# Side-chain changes in a minibinder against ribosomal protein bS6

The target is bS6, a protein of the small ribosomal subunit, from Pseudomonadota.

Target sequence: MRHYEIVLLVHPDQSEQVPAMLERYRSVIETRGGAIHRQEDWGRRQLAYPIAKVHKAHYLLLNIEANDEAMRELASAFRFSDAVLRNLVIKRDEAVTEPSAIAIARESEERRDRRPRRDERDGEAVAAEGDAEGDDAVADDTDA

Starting binder, 68 residues: GPFDGEVAYANAPDGDEYRFVLRRRGDEVEVTVYRADDPDRPLRSVTMPARDTAYLAYRLLELIDRLQ

Folding the sequences together gives this model.
Amino acid sequence: MRHYEIVLLVHPDQSEQVPAMLERYRSVIETRGGAIHRQEDWGRRQLAYPIAKVHKAHYLLLNIEANDEAMRELASAFRFSDAVLRNLVIKRDEAVTEPSAIAIARESEERRDRRPRRDERDGEAVAAEGDAEGDDAVADDTDA
Amino acid sequence: GPFDGEVAYANAPDGDEYRFVLRRRGDEVEVTVYRADDPDRPLRSVTMPARDTAYLAYRLLELIDRLQ
Repeated sequence: MRHYEIVLLVHPDQSEQVPAMLERYRSVIETRGGAIHRQEDWGRRQLAYPIAKVHKAHYLLLNIEANDEAMRELASAFRFSDAVLRNLVIKRDEAVTEPSAIAIARESEERRDRRPRRDERDGEAVAAEGDAEGDDAVADDTDA
Repeated sequence: GPFDGEVAYANAPDGDEYRFVLRRRGDEVEVTVYRADDPDRPLRSVTMPARDTAYLAYRLLELIDRLQ
């Protein structure tokens, strides 16, 4: 058994198929003694460039424990599915269960969009002191 | 450890497969991109912050898009 992290980009018109797709992937994994340790739904997000003439994709994140046979079946399922625009599989050394940075950022953005600017500590440690990817995330080193 | 020697593949629209070799260097990750069928010729090498894997995966998907 090895640990993997998988990012799936699903065609936005196929978002309704996501629950059935995930059930099928879970069956492939668990039938072979694996497990899903983290499952996140990042919703529809803007693409940096169009894929299959769409400008958004439904992003899914999975952290799984699976053997080589399960991974072969998953790869086949992704390839066979017209709904999966992209997949990225990364080997990990351990299970991951904590929320991703993207999930945290998405939750913070929705909270800020819903409430007026009240940066009087909403929460514990003045969470919004903007050190995360704030200032240095002004990506301007692309000329190299 | 995490992001050290890992390999990632992506399903690309042109049918090409790409392989990433990740090297952890402190708080940074050096990513070297290869074509899956030509492991002796690096296409590109970039360095990015060693954040969580979801962030890395997102950045790797963007990188693949620029190569195509």

The site centres on the target's β-sheet, where Val7, Trp42, Tyr59, Leu88 and Ile90 offer a largely hydrophobic surface. Around it lie Glu5, Arg86, Arg92, a loop bearing Tyr49 and a helix bearing Ala101 and Ile102. The starting binder lays its helix on this surface and pairs its first strand with the backbone of target Val89.

All structures and outcomes here are computed predictions about the interface, not measurements. Each candidate is made from and compared with the best design so far, called the template.

## Ser13, Ile58 and Asn59

With serine in place of Pro13, isoleucine in place of Tyr58 and asparagine in place of Arg59, the binder is predicted to bind better. Position 58 keeps target Ile102 and trades Tyr59 for Trp42, hydrophobic partners that plausibly suit isoleucine. Position 13 leaves target Arg86 and only grazes Leu85, while position 59 has no stable contact either way. The binder also shifts and loses its backbone bond to target Val89, so no single change can be credited. This becomes the template.

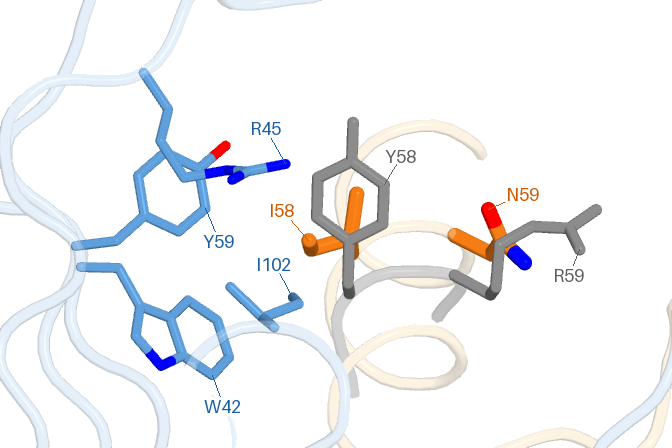
Isoleucine in place of Tyr58 and asparagine in place of Arg59 near target Trp42, Tyr59 and Ile102, with old side chains gray, new ones orange and target residues blue. In every panel, a dashed line is a polar contact in that particular model; some don't hold up in repeat predictions, and the text doesn't count them.

## Ser54 and Leu57

Serine in place of Ala54 and leucine in place of Ala57 give a candidate predicted to bind better. Ser54 stays against target Trp42 and Ile102 and adds a hydrogen bond to the Ile102 backbone. The longer Leu57 reaches target Glu5 as well as Val7. The new bond, the fuller packing or both may help, and both changes carry forward.

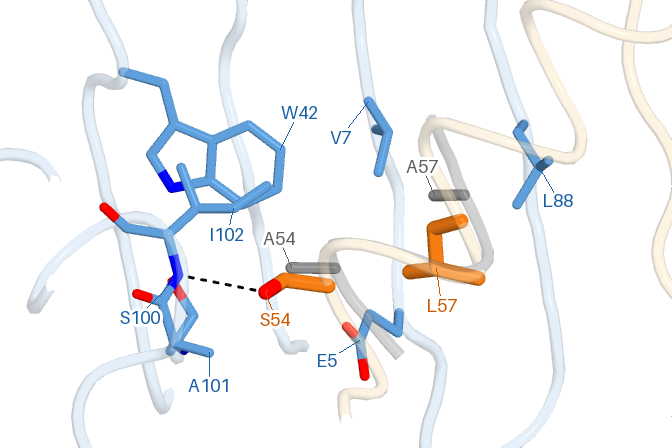
Serine in place of Ala54 and leucine in place of Ala57, with target Glu5, Val7, Trp42 and Ile102.

## Leu6 and Glu66

The candidate with leucine in place of Glu6 and glutamate in place of Arg66 is predicted to bind worse. Leu6 still touches target Ile90 and removes a negative charge near target Asp93, while position 66 stays against target Tyr49. The cost may lie elsewhere: binder Phe3 leaves target Ile90 and Arg92, and binder Ser54 loses its hydrogen bond. The template stands.

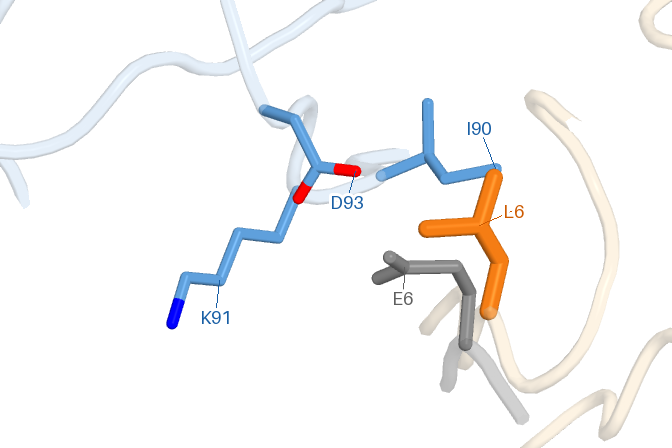
Leucine in place of Glu6, with target Ile90, Lys91 and Asp93.

## Phe55 and Asp60

Given phenylalanine in place of Tyr55 and aspartate in place of Leu60, the binder is predicted to bind far worse. No reliable complex emerges, so only the old contacts offer clues: Tyr55 rests on target Ala101 and Ile102, and Leu60 on target Leu88. Burying a carboxylate against leucine is probably costly, though the lost tyrosine hydroxyl may also matter. Neither change is kept.

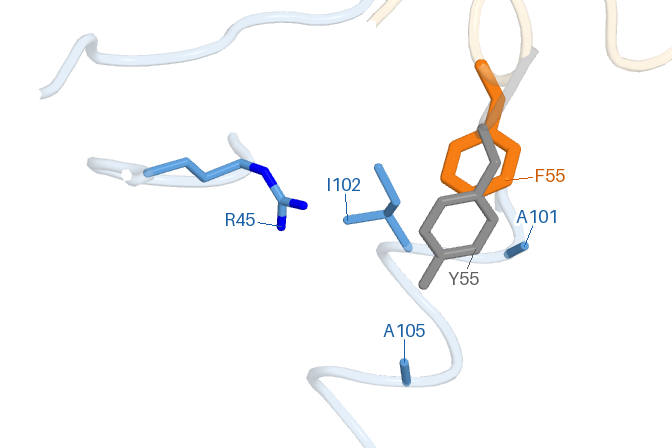
Phenylalanine in place of Tyr55, with target Arg45, Ala101 and Ile102.

## Val6, Trp55 and Lys60

This candidate has valine in place of Glu6, tryptophan in place of Tyr55 and lysine in place of Leu60, and is predicted to bind much worse. It cannot be placed on the target with confidence and is dropped. Both charges have now fared badly at position 60, suggesting that target Leu88 needs a nonpolar partner. However, both candidates also alter Tyr55, where tryptophan could crowd target Ala101 and Ile102.

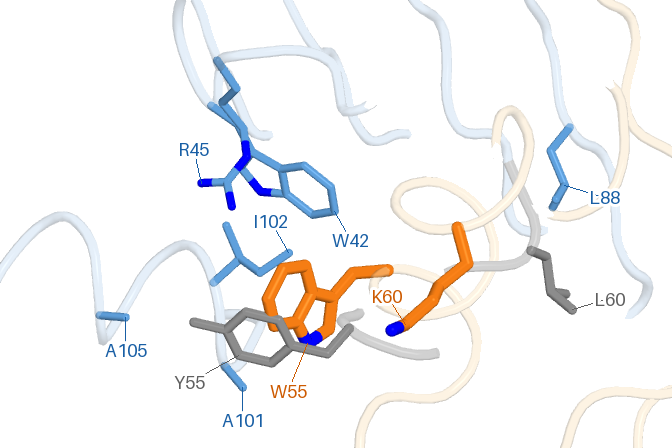
Tryptophan in place of Tyr55 and lysine in place of Leu60, laid onto the template's pose beside target Leu88, Ala101 and Ile102.

## Leu3, Phe12 and Met58

Far worse binding is predicted for leucine in place of Phe3, phenylalanine in place of Ala12 and methionine in place of Ile58. Leu3 gives up the ring's contacts with target Ile90 and Arg92, while Phe12 meets target Arg86 as alanine does. Met58 keeps target Tyr59 but loses Trp42 and Ile102, so a flexible chain may fill this space less well than a branched one. Binder Ser54 also loses its hydrogen bond. The template is unchanged.

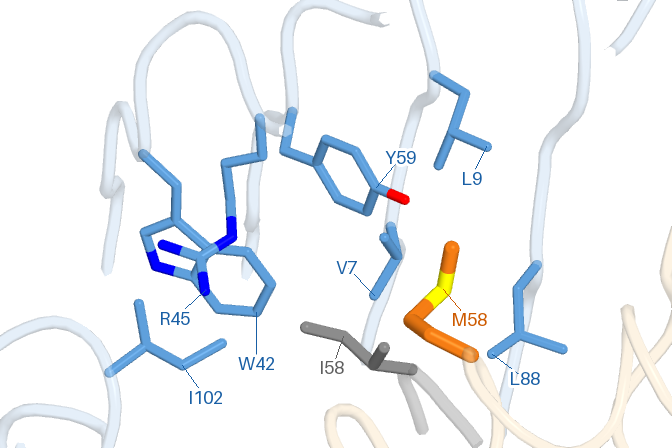
Methionine in place of Ile58, with target Trp42, Tyr59 and Ile102.

## Phe55 and Ser65

With phenylalanine in place of Tyr55 and serine in place of Asp65, the candidate is predicted to bind far worse. Phe55 holds target Ile102 but not Ala101. Asp65 lies against target Tyr49 and forms a salt bridge with Arg86, whereas Ser65 finds no lasting partner here. Binder Phe3's contacts and Ser54's hydrogen bond disappear too. Either change could be responsible, and the pair is discarded.

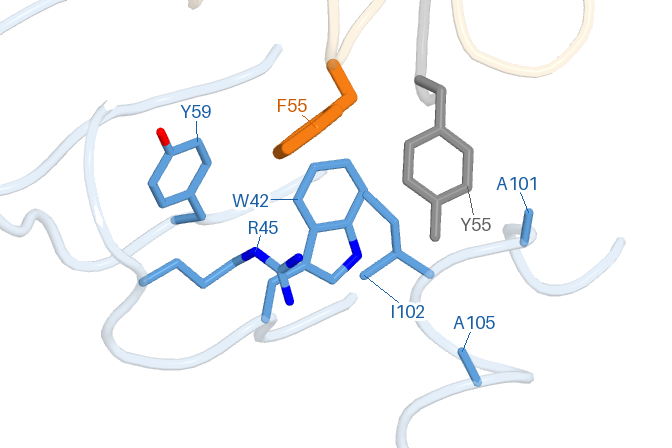
Phenylalanine in place of Tyr55, with target Trp42, Ala101 and Ile102.

## Thr54, Ala58 and Leu64

Threonine in place of Ser54, alanine in place of Ile58 and leucine in place of Ile64 yield a binder predicted to bind much worse. Its pose shifts, and Thr54 hydrogen-bonds to target Glu5, leaving Trp42 and Ile102. Ala58 only brushes the sheet, and Leu64 loses a faint contact with target Arg86. The loss of packing around target Trp42 and Ile102 is a likely cause. Nothing carries forward.

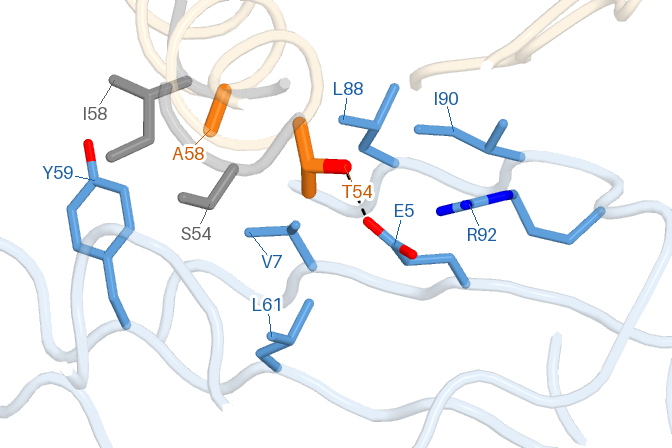
Threonine in place of Ser54 and alanine in place of Ile58, with target Glu5, Val7, Tyr59 and Leu88.

## Pro7 and Asp62

The binder is predicted to bind better with proline in place of Val7 and aspartate in place of Glu62. Local contacts do not explain this, since position 7 loses a light touch on target Ile90 and position 62 leaves target Ala48. The benefit may be indirect: binder Asn11 now pairs with the backbone of target Val89, and binder Ala10 and Pro2 meet target Ile90 and Arg92, respectively. This is the new template.

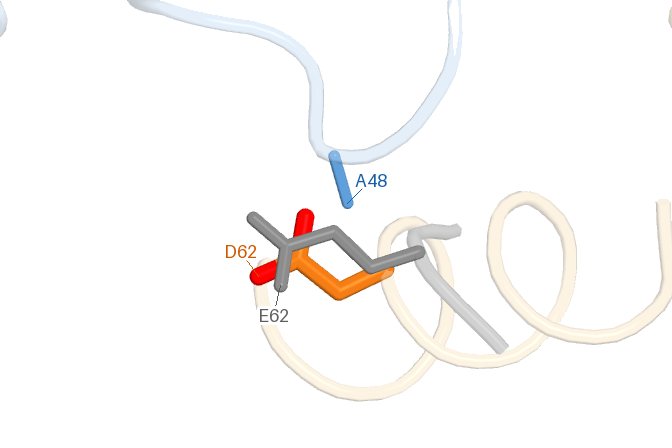
Aspartate in place of Glu62, with target Ala48.

## Arg2, Asp17 and Ala54

A candidate carrying arginine in place of Pro2, aspartate in place of Glu17 and alanine in place of Ser54 is predicted to bind far worse. Its placement is uncertain. In the template, Pro2 touches target Arg92, Glu17 forms a salt bridge with target Arg79, and Ser54 bonds to the backbone of target Ala101. Arginine could repel Arg92, aspartate may fall short of Arg79, and alanine has no hydroxyl to offer. All are dropped.

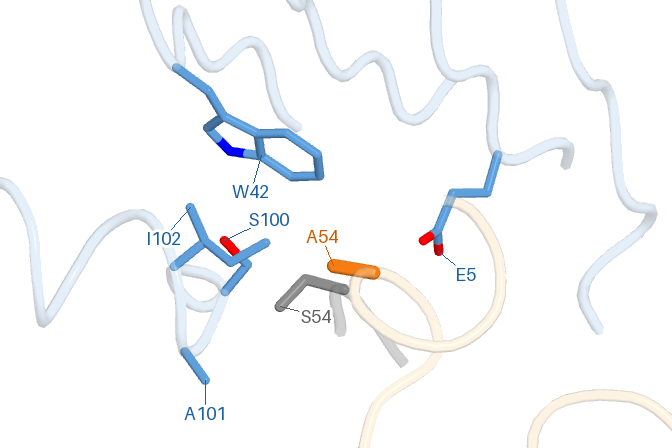
Alanine in place of Ser54, with target Trp42, Ala101 and Ile102.

## Leu12 and Asn13

For leucine in place of Ala12 and asparagine in place of Ser13, predicted binding is much worse. Position 12 moves from target Leu88 to Arg86. Position 13 exchanges its backbone pairing with target Asn87 for bonds to the backbone of Phe78, Val84 and Leu85. Target Val89 now pairs with binder Tyr9 instead of Asn11, suggesting a slipped strand register that the new bonds do not repay. The template stays.

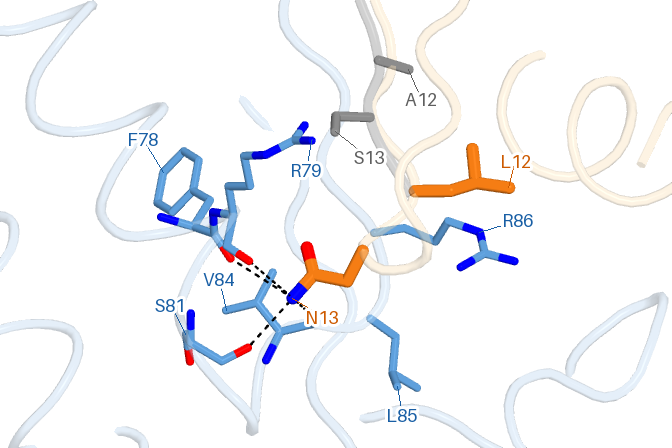
Leucine in place of Ala12 and asparagine in place of Ser13, with the old binder laid onto the new pose near target Phe78, Val84, Leu85 and Arg86.

## Met52 and His54

With methionine in place of Asp52 and histidine in place of Ser54, the binder is predicted to bind far worse. No dependable pose is found. In the template, Asp52 touches target Ala101 and Ser54 tucks against target Trp42 and Ile102, where a histidine ring may not fit. Aspartate just before a helix often caps it, which methionine does poorly. Both changes are set aside.

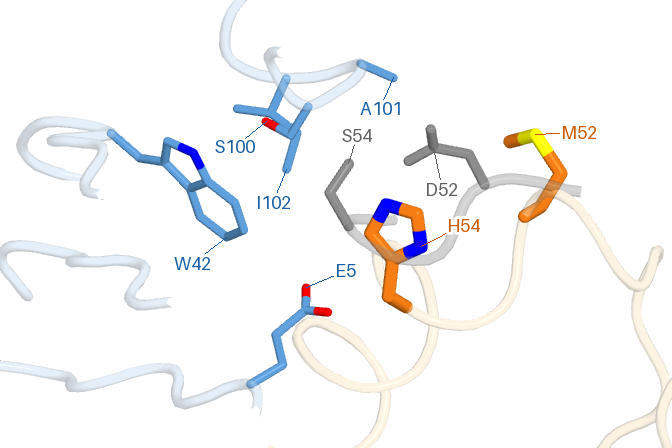
Methionine in place of Asp52 and histidine in place of Ser54, laid onto the template's pose near target Trp42, Ala101 and Ile102.

## Ser65 and Glu66

Serine in place of Asp65 and glutamate in place of Arg66 make a candidate predicted to bind better. Ser65 stays against target Tyr49 and replaces the salt bridge to Arg86 with a hydrogen bond. Where Arg66 only skims target Ala48, Glu66 lies against Tyr49 and hydrogen-bonds to it. Each change appears earlier in a poorer candidate, so the gain seems to depend on their pairing or on the surrounding sequence. Both enter the template.

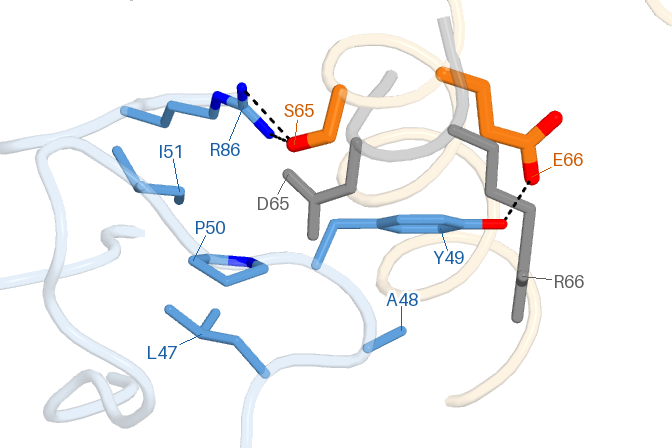
Serine in place of Asp65 and glutamate in place of Arg66, with target Ala48, Tyr49 and Arg86.

## Leu12 and Gln24

Worse binding is predicted with leucine in place of Ala12 and glutamine in place of Arg24. Leu12 keeps target Leu88 and adds Arg86, and position 24 has no persistent contact in either form. Despite gains elsewhere, binder Glu17 loses its salt bridge to target Arg79 and binder Glu66 its bond to target Tyr49. Both Leu12 candidates alter the strand's backbone bonds, hinting that bulk here disturbs it. The template is retained.

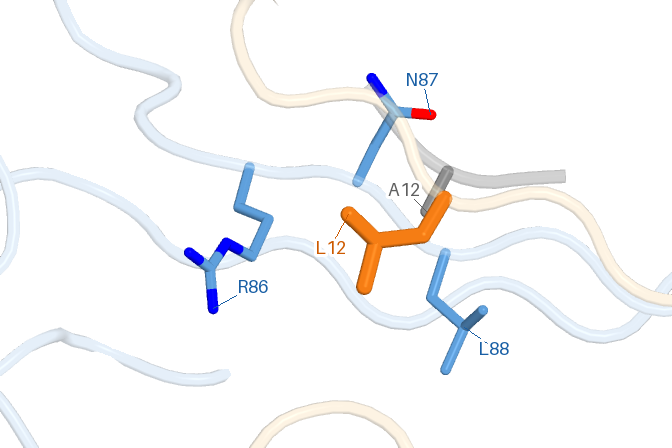
Leucine in place of Ala12, with target Arg86, Asn87 and Leu88.

## Leu6 and Asp65

The candidate with leucine in place of Glu6 and aspartate in place of Ser65 is predicted to bind far worse. Position 6 has no stable contact before or after. Asp65 restores the salt bridge with target Arg86, but binder Glu66 loses its hydrogen bond to target Tyr49. Adjacent carboxylates may interfere with each other, although an indirect effect of Leu6 remains possible. Neither is adopted.

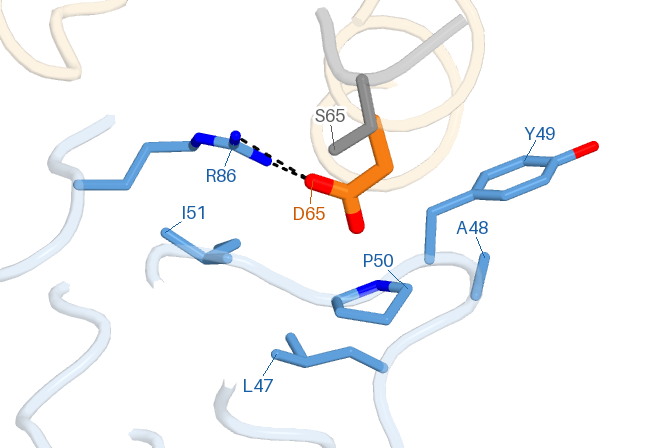
Aspartate in place of Ser65, with target Tyr49 and Arg86.

## Tyr3, Leu6 and Asp65

Combining tyrosine in place of Phe3, leucine in place of Glu6 and aspartate in place of Ser65 gives much worse predicted binding. Tyr3 leaves target Ile90 and scarcely reaches Arg92, while position 6 remains unengaged. Asp65 forms the salt bridge with target Arg86 but moves from Tyr49 to Ile51. Binder Leu61 loses its hold on Arg86, and binder Glu17 its salt bridge, losses that may outweigh the new charge pair. The template holds.

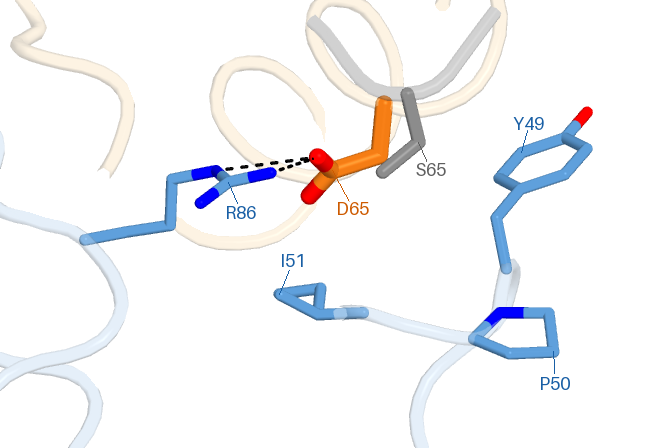
Aspartate in place of Ser65, with target Tyr49, Ile51 and Arg86.

## The resulting design

The best design is the template formed by adding Ser65 and Glu66. It also carries Pro7, Ser13, Ser54, Leu57, Ile58, Asn59 and Asp62, and is predicted to bind far better than the starting binder, with a confidently modelled interface.

Final sequence: GPFDGEPAYANASDGDEYRFVLRRRGDEVEVTVYRADDPDRPLRSVTMPARDTSYLLINLLDLISELQ

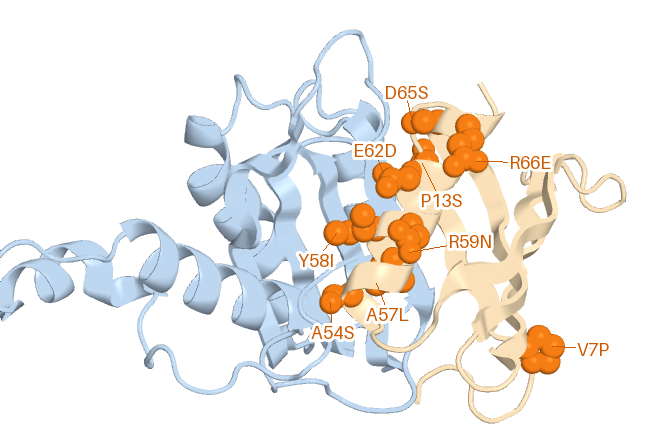
The whole final complex, with the target pale blue, the binder pale orange and side chains that differ from the start as orange spheres.

## What bS6 wants from a binder

The predictions favor an aliphatic helix face, with binder Leu57, Leu60 and Leu61 covering the target patch around Val7 and Leu88, and branched Ile58 against target Trp42, Tyr59 and Ile102. Beside target Ala101 and Ile102, they favor a small serine at binder position 54 and tyrosine at 55. At the helix's other end, they prefer neutral Ser65 with Glu66, hydrogen-bonded to target Arg86 and Tyr49, respectively.

Along the sheet edge, the favored binder pairs the backbones of Asn11 and Ser13 with target Val89 and Asn87, keeping a small alanine between them. Binder Phe3 covers target Ile90, and binder Glu17 offers an acid to target Arg79.

The predictions argue against charge at binder position 60, bulk at 12 or 54, methionine or alanine at 58, replacing Tyr55, and aspartate at 65 next to Glu66. Every candidate combines changes, so each of these preferences is an inference.